Biochemist: Which surface of the target does this binder cover?

Structural biologist: A mostly helical face of a putative bacterial toxin of the PIN family, part of a toxin-antitoxin system. Leucines and isoleucines lie among charged side chains there, and our 88-residue minibinder lays its second and third helices across them. All structures and outcomes here are computed, and only experiments could confirm them.

Biochemist: The target sequence is: MGQKKIIRVVLDTNVVVSALLFGGTPGELVFWWKKRRIIPLLSKEILDDYLRVLAYPKFELTKEEILFLITREILPWFEVVENITDKTSYVPEDPEDDKFLRCAVSGKADYLVSGDQHLLKLSAPPVPVLSVQEFLRRLKEKS

The starting binder, our first working design, is: MTKKQREYIKKGREYLKRGRKAFKEFEERKARGDKIEDPEEAEIIGGVLLESIEYIVEKMEEMDEEELRKAVFILNVLVSRLEDLMRR

The predicted pose of the binder on its target:
């Protein structure tokens, strides 16, 4: 029986919201985290951002639906990274993205997954940043 | 009950108290016609907070340590977000 390291990953807000609400290519990630083949990481700041976006009127989610997503689709499968003291400015052009990298560093993530060009084009990211398509390709190679 | 479980329950009760206060303030400002910058979001977050309070209060003393840790985590985030929206 080989020793298999479970991949630790931070997923940016758009990736998670797309996966949960719209499916498609990002929706494949839900399969992976529910089978515990990857461990998505979560911080206070990241969950705060998920709540902000899930509350957008255009998604037409009720309070019960939002609570269900958080308590049944996210929290049981994600690892909470607490007490993040990292104040590093990783993305000066978009400081709102610092929370993902701070969580990734503090939680010892193997990757950050995002479609945001500011993150994908970082010249010296503290963890590798991948698109959803590239991350899924790597997961399937290891299966 | 472990020492950590008691600590999480205590922290959870503190967030529940803050959450109820924040929601009451939101409702009072709304009733007075006070300006709320993002009233649609505050309404949704306040509703999610109330649903969370109802769920967690009923079950908190029956939760194991990991369940309590996550319950306290979600309460902290919801309360903090509602308080932030009220400060705007």
């Amino acid at each position: 029986m080989g020793q298999k390291k479970i991949i630790r990953v931070v997923l940016d807000t758009n990736v998670v919201v797309s996966a949960l609400l719209f499916g498609g290519t990002p929706g494949e990630l839900v399969f992976w985290w529910k089978k515990r083949r990857i461990i998505p990481l979560l911080s206070k700041e990241i969950l705060d951002d998920y709540l902000r976006v899930l509350a957008y009127p255009k998604f037409e989610l009720t309070k019960e639906e939002i609570l269900f997503l958080i308590t049944r689709e996210i929290l049981p499968w994600f690892e909470v990274v607490e007490n993040i003291t990292d104040k590093t400015s990783y993305v000066p052009e978009d400081p709102e993205d610092d929370k993902f990298l701070r969580c990734a560093v503090s939680g010892k993530a193997d990757y950050l997954v995002s479609g945001d060009q500011h993150l994908l084009k970082l010249s010296a990211p503290p963890v590798p940043v991948l698109s959803v398509q590239e991350f899924l390709r790597r997961l399937k190679e290891k299966s | 009950m472990t020492k950590k479980q008691r600590e999480y329950i205590k922290k959870g009760r503190e967030y529940l108290k803050r959450g109820r206060k924040a929601f009451k303030e939101f409702e009072e400002r709304k009733a007075r016609g006070d300006k709320i910058e993002d009233p649609e979001e505050a309404e949704i977050i306040g509703g999610v907070l109330l649903e969370s309070i109802e769920y967690i209060v009923e079950k908190m003393e029956e939760m194991d340590e990991e369940e309590l840790r996550k319950a306290v985590f979600i309460l902290n985030v919801l309360v903090s977000r509602l308080e932030d929206l009220m400060r705007r």

What happens with V to L at position 77 of the binder?

Structural biologist: A large predicted loss. V77, on helix 3, rests against target K44, L47 and D48, whereas the leucine variant cannot be placed reliably. Leucine is also hydrophobic, so its extra length or different branching may be the problem.

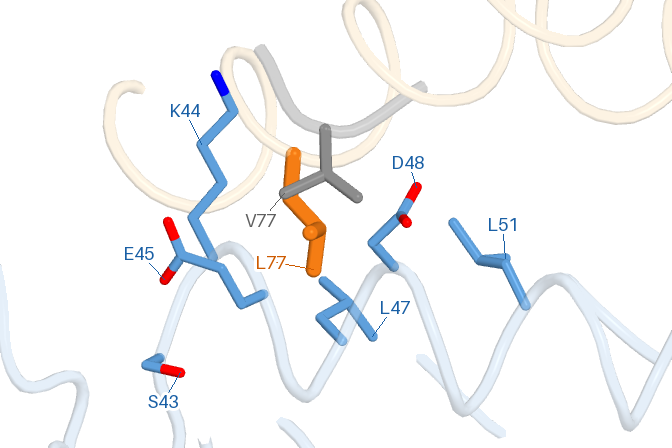
V to L at position 77, overlaid on the earlier pose, with the old side chain gray, the new one orange and target residues including K44, L47 and D48 blue. These views use one predicted model apiece and draw its polar contacts as dashes; only those that persist from model to model count as bonds in the text.

Biochemist: How about E to W at position 51 with R to D at position 81?

Structural biologist: The pair underperforms badly in silico. Binder E51, on helix 2, touches target K63, and R81, on helix 3, forms a salt bridge with target D48. No dependable pose remains. Aspartate might repel D48, but this trial cannot separate the two mutations.

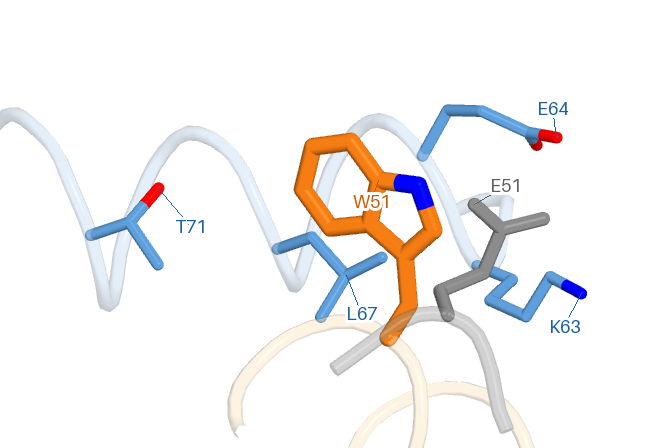
E to W at position 51, with target K63, E64, L67 and T71.

Biochemist: And V to E at position 77?

Structural biologist: Another large predicted loss, with no convincing placement. Glutamate would put a negative charge where valine meets target L47 and the acidic D48, which plausibly outweighs any attraction to target K44.

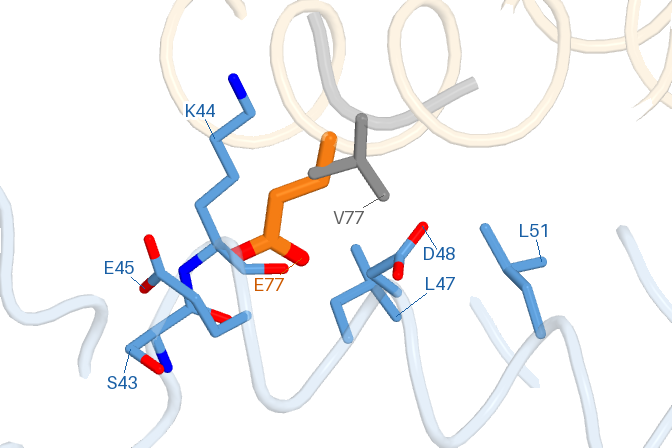
V to E at position 77, overlaid on the earlier pose beside target K44, L47 and D48.

Biochemist: What does V to W at position 48 do?

Structural biologist: It underperforms by a wide margin in silico. Binder V48, on helix 2, nestles against target K63, I66 and L67. With tryptophan the pose becomes uncertain, perhaps because its double ring needs more room than this spot offers.

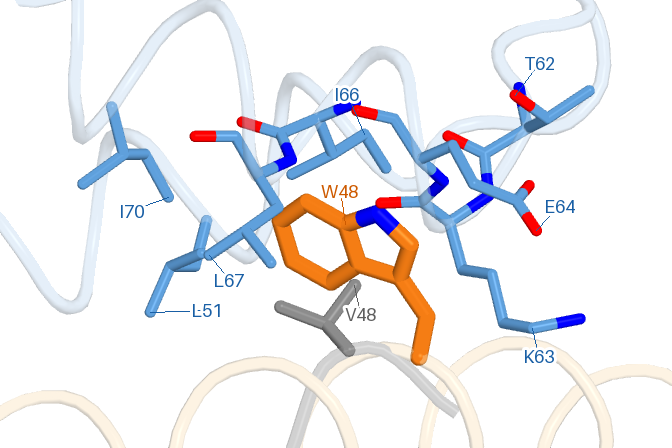
V to W at position 48, overlaid on the earlier pose beside target K63, I66 and L67.

Biochemist: What about F to A at position 73?

Structural biologist: That is a predicted loss. F73, on helix 3, spans target L42, S43, K44, L47, L75 and V80, while alanine touches only target E82. The binder shifts, gaining a salt bridge from its E51 to target K63 but losing the contact between its I44 and target A55. The ring probably helps anchor the starting pose.

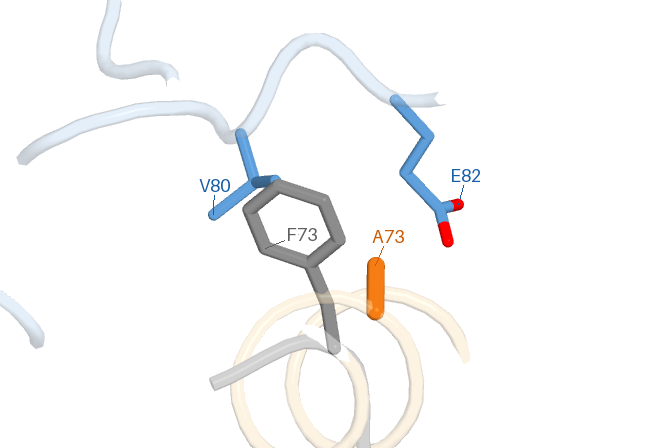
F to A at position 73 near target V80 and E82, with the old binder overlaid on the new pose.

Biochemist: How does R to K at position 81 fare?

Structural biologist: It outperforms the start in silico and becomes the working design. Arginine pairs with target D48 but lies against the similarly charged R52. Lysine keeps the salt bridge, hydrogen bonds to the D48 backbone and fits against target D48, L51 and R52. A snugger fit with less repulsion may explain the gain.

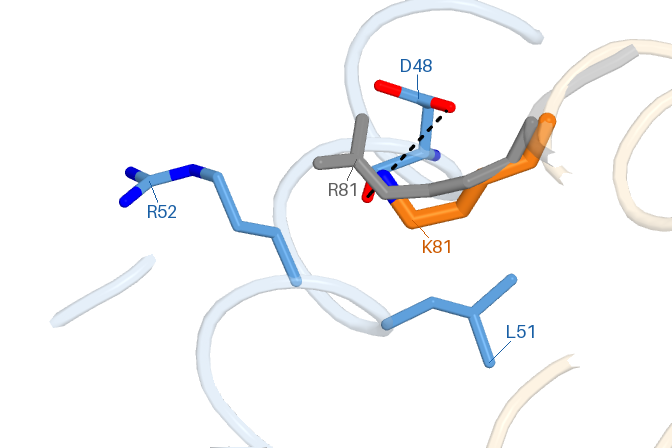
R to K at position 81, with target D48, L51 and R52.

Biochemist: What follows from I to L at position 44 plus I to V at position 74?

Structural biologist: A predicted gain, and both are carried forward. On helix 2, binder I44 touches only target A55, whereas leucine also reaches T62, K63 and I66. On helix 3, valine keeps isoleucine's contacts with target I70 and L75, though binder N76 stops leaning on target K44. Leucine's wider reach is a plausible cause, but neither mutation is tested alone.

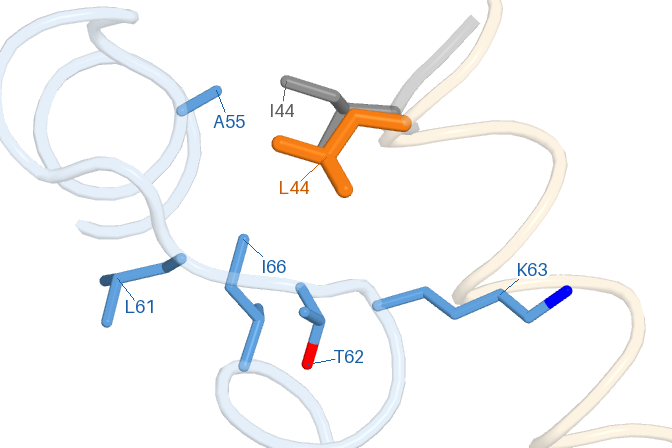
I to L at position 44, with target A55, T62, K63 and I66.

Biochemist: And Y to M at position 55?

Structural biologist: The predicted loss is large. Binder Y55, on helix 2, has no consistent target partner at this stage, yet the methionine variant has no trustworthy pose. The contacts do not explain this.

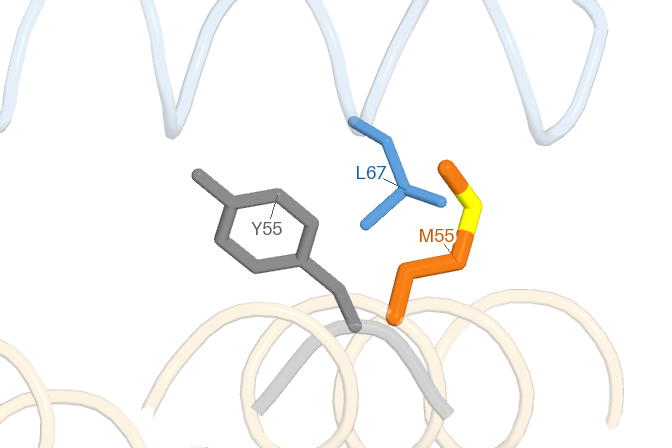
Y to M at position 55, with target L67.

Biochemist: What about E to R at position 41?

Structural biologist: It strongly underperforms in silico. Binder E41, on helix 2, only grazes target R52 and A55. Arginine hydrogen bonds to the R52 backbone and meets target Y56, but the binder moves. Despite other new contacts, its L44 leaves target A55 and I66, and its I45 leaves target L51. That hydrophobic packing may be worth more than what replaces it.

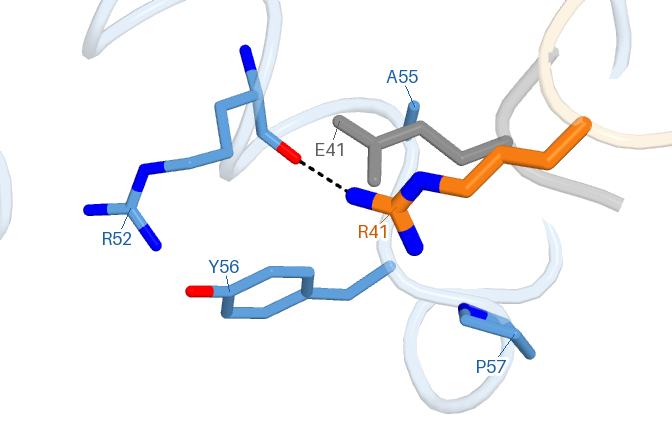
E to R at position 41, with target R52, A55 and Y56.

Biochemist: How does K to I at position 81 compare?

Structural biologist: It gives a predicted gain and joins the working design. Isoleucine gives up lysine's salt bridge and hydrogen bond to target D48, instead lying against target K44, L47 and D48. The pose shifts: binder I45 gains target A55, binder L49 gains target L51, and binder E51 pairs with target K63, while binder K70 loses its hydrogen bond to the backbone of target L75. The benefit may come from this whole rearrangement.

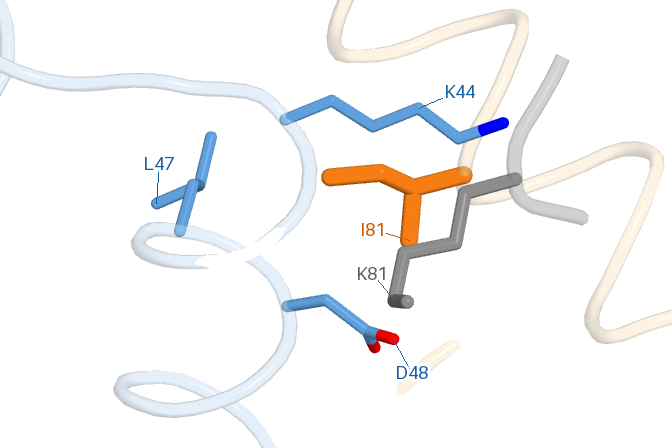
K to I at position 81 near target K44, L47 and D48, with the old binder overlaid on the new pose.

Biochemist: What does S to W at position 80 bring?

Structural biologist: A steep predicted loss. Binder S80, on helix 3, sits against target K44 and hydrogen bonds to it. Tryptophan removes the hydroxyl and adds bulk, either of which could explain why no reliable pose emerges.

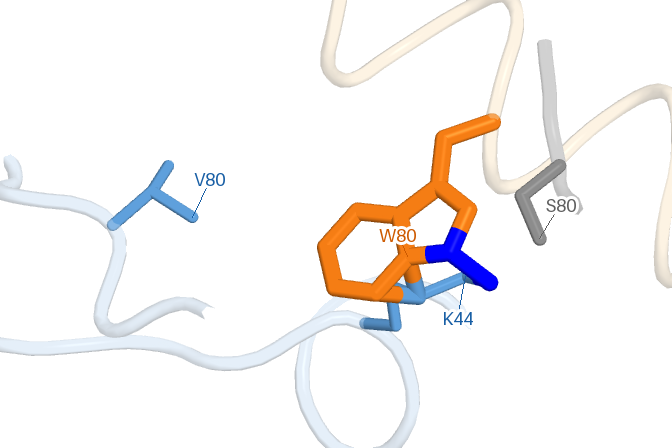
S to W at position 80, with target K44 and V80.

Biochemist: And L to Q at position 49 with F to Y at position 73?

Structural biologist: Together they underperform heavily in silico. Glutamine, on helix 2, keeps leucine's contact with target L51, and tyrosine touches target E82, as phenylalanine does in the current pose. Elsewhere, binder L44 loses target A55 and I66, and binder I45 loses target L51. Looser helix 2 packing may be responsible, though neither mutation can be singled out.

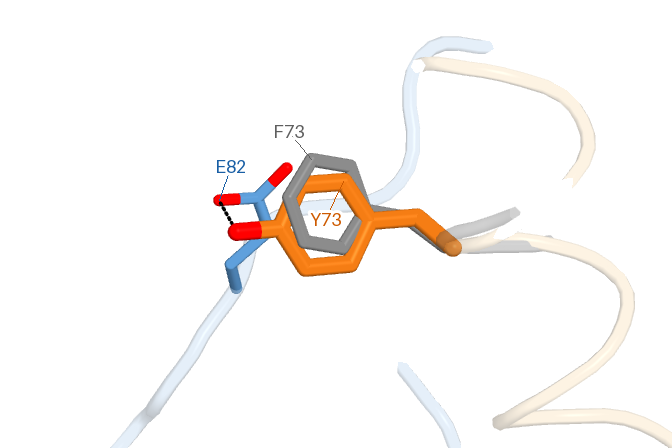
F to Y at position 73, with target E82.

Biochemist: What about L to A at position 49 with F to D at position 73?

Structural biologist: The prediction is essentially unchanged, so the working design stays. Alanine loses target L51, and aspartate touches target V80 and E82, close to the latter's like charge. New contacts may compensate: binder I45 reaches target R52, and binder V48 reaches target L51 and L67.

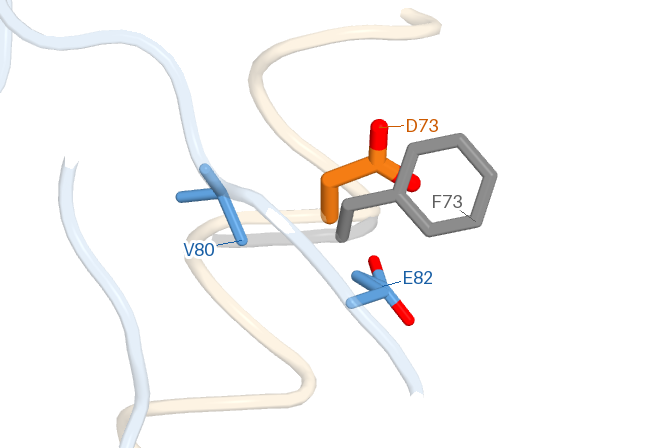
F to D at position 73, with target V80 and E82.

Biochemist: How do D to L at position 84 and R to Y at position 88 fare together?

Structural biologist: They produce a large predicted loss. Binder D84, on helix 3, forms a salt bridge with target K44, while the terminal R88 just brushes target D48. The variant has no credible pose. Losing a polar partner for K44 could matter, but so could adding the tyrosine.

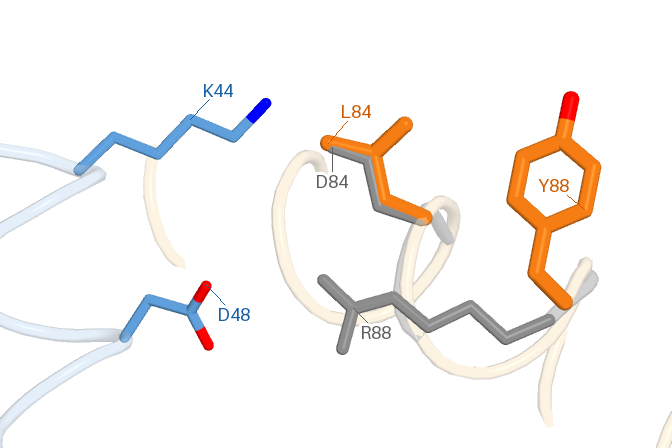
D to L at position 84 and R to Y at position 88, overlaid on the earlier pose beside target K44 and D48.

Biochemist: And D to Q at position 84 alone?

Structural biologist: It is about level in silico and is not kept. Glutamine replaces the salt bridge to target K44 with a hydrogen bond, suggesting that a neutral polar partner suffices.

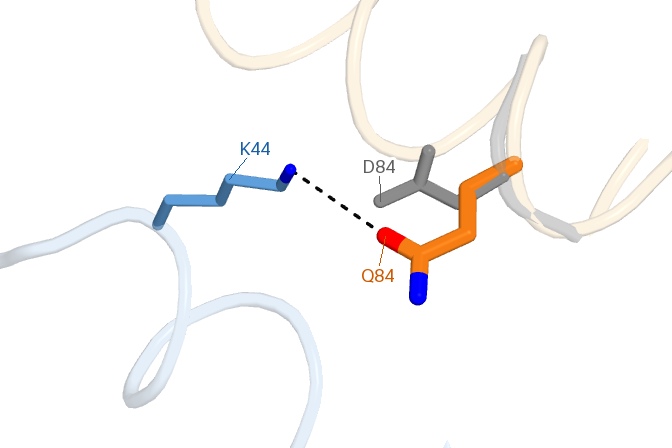
D to Q at position 84, with target K44.

Biochemist: What happens with R to N at position 69?

Structural biologist: There is little predicted change, and arginine stays. Binder R69, on helix 3, forms a salt bridge with target E82, while asparagine finds no lasting partner. Such bridges often add little where water competes for the charges, which may apply here.

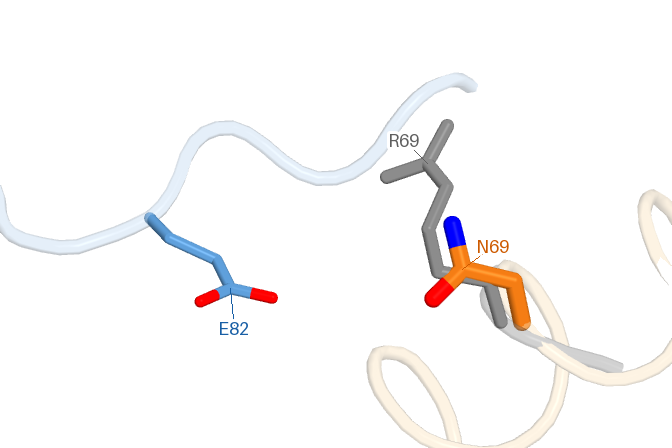
R to N at position 69, with target E82.

Biochemist: What about E to W at position 51 with Y to N at position 55?

Structural biologist: This variant underperforms severely in silico. Binder E51 pairs with target K63 and touches L67, and binder Y55 now lies against target T71 and R72, hydrogen bonding to the latter. With both replaced, the pose is unresolved. Either lost set of contacts could contribute.

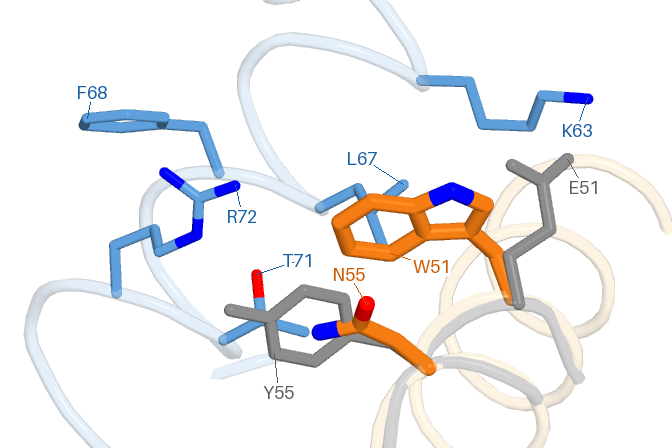
E to W at position 51 and Y to N at position 55, overlaid on the earlier pose beside target K63, L67, T71 and R72.

Biochemist: And E to I at position 51 with V to W at position 77?

Structural biologist: The result is a large predicted loss. Isoleucine touches target K63 and L67 but cannot form the salt bridge. Tryptophan extends from valine's sole partner, target K44, to L42, S43 and V80. Meanwhile binder L44, Y55 and S80 lose packing against target I66, R72 and K44, respectively. The ring may pry the interface apart, though the missing charge could also count.

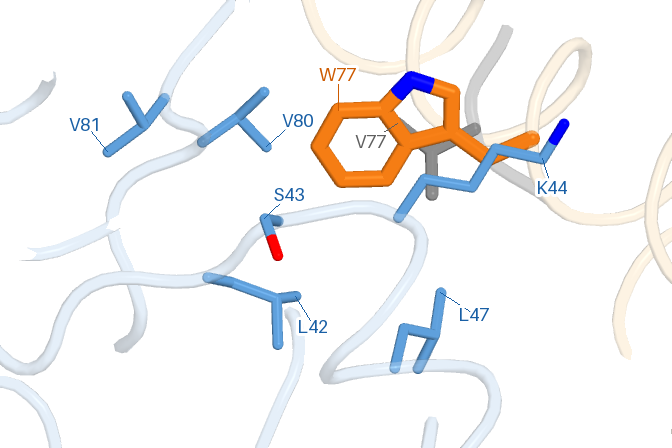
V to W at position 77, with target L42, S43, K44 and V80.

Biochemist: Which design ranks best overall?

Structural biologist: The one with I to L at position 44, I to V at position 74 and R to I at position 81, reached through lysine. It far outperforms the start in silico, with a confidently modelled interface. Its sequence is: MTKKQREYIKKGREYLKRGRKAFKEFEERKARGDKIEDPEEAELIGGVLLESIEYIVEKMEEMDEEELRKAVFVLNVLVSILEDLMRR

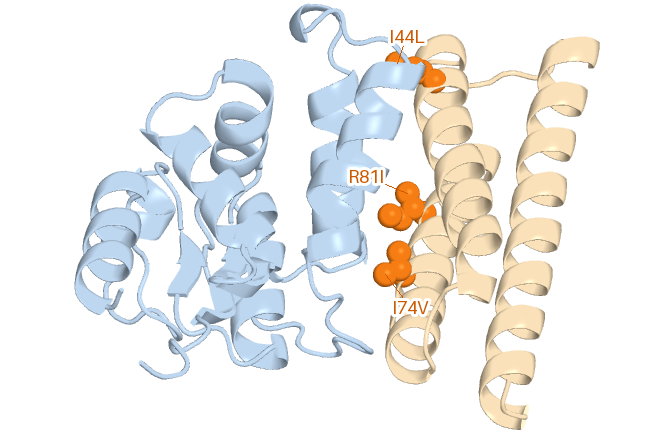
The final complex, with the target pale blue, the binder pale orange and side chains that differ from the start as orange spheres.

Biochemist: So what does this target want from a binder?

Structural biologist: The predictions favor moderately sized aliphatic side chains on both helices. Binder L44, I45 and V48 cover target L51, A55, K63 and I66, while binder V74, V77, L78 and I81 cover target K44, L47, L75 and V80. At position 81, isoleucine is favored over a positive charge, even beside target D48.

Around that core, they favor keeping binder E51 opposite target K63, tyrosine at 55, a small hydrogen-bonding residue at 80 and a polar one at 84. The salt bridge at 69 looks dispensable, and positions 49 and 73 tolerate one paired replacement but not another. They disfavor tryptophan at 48 or 80, larger or charged residues at 77, and mutations such as arginine at 41 that add contacts while disturbing the hydrophobic packing of helix 2.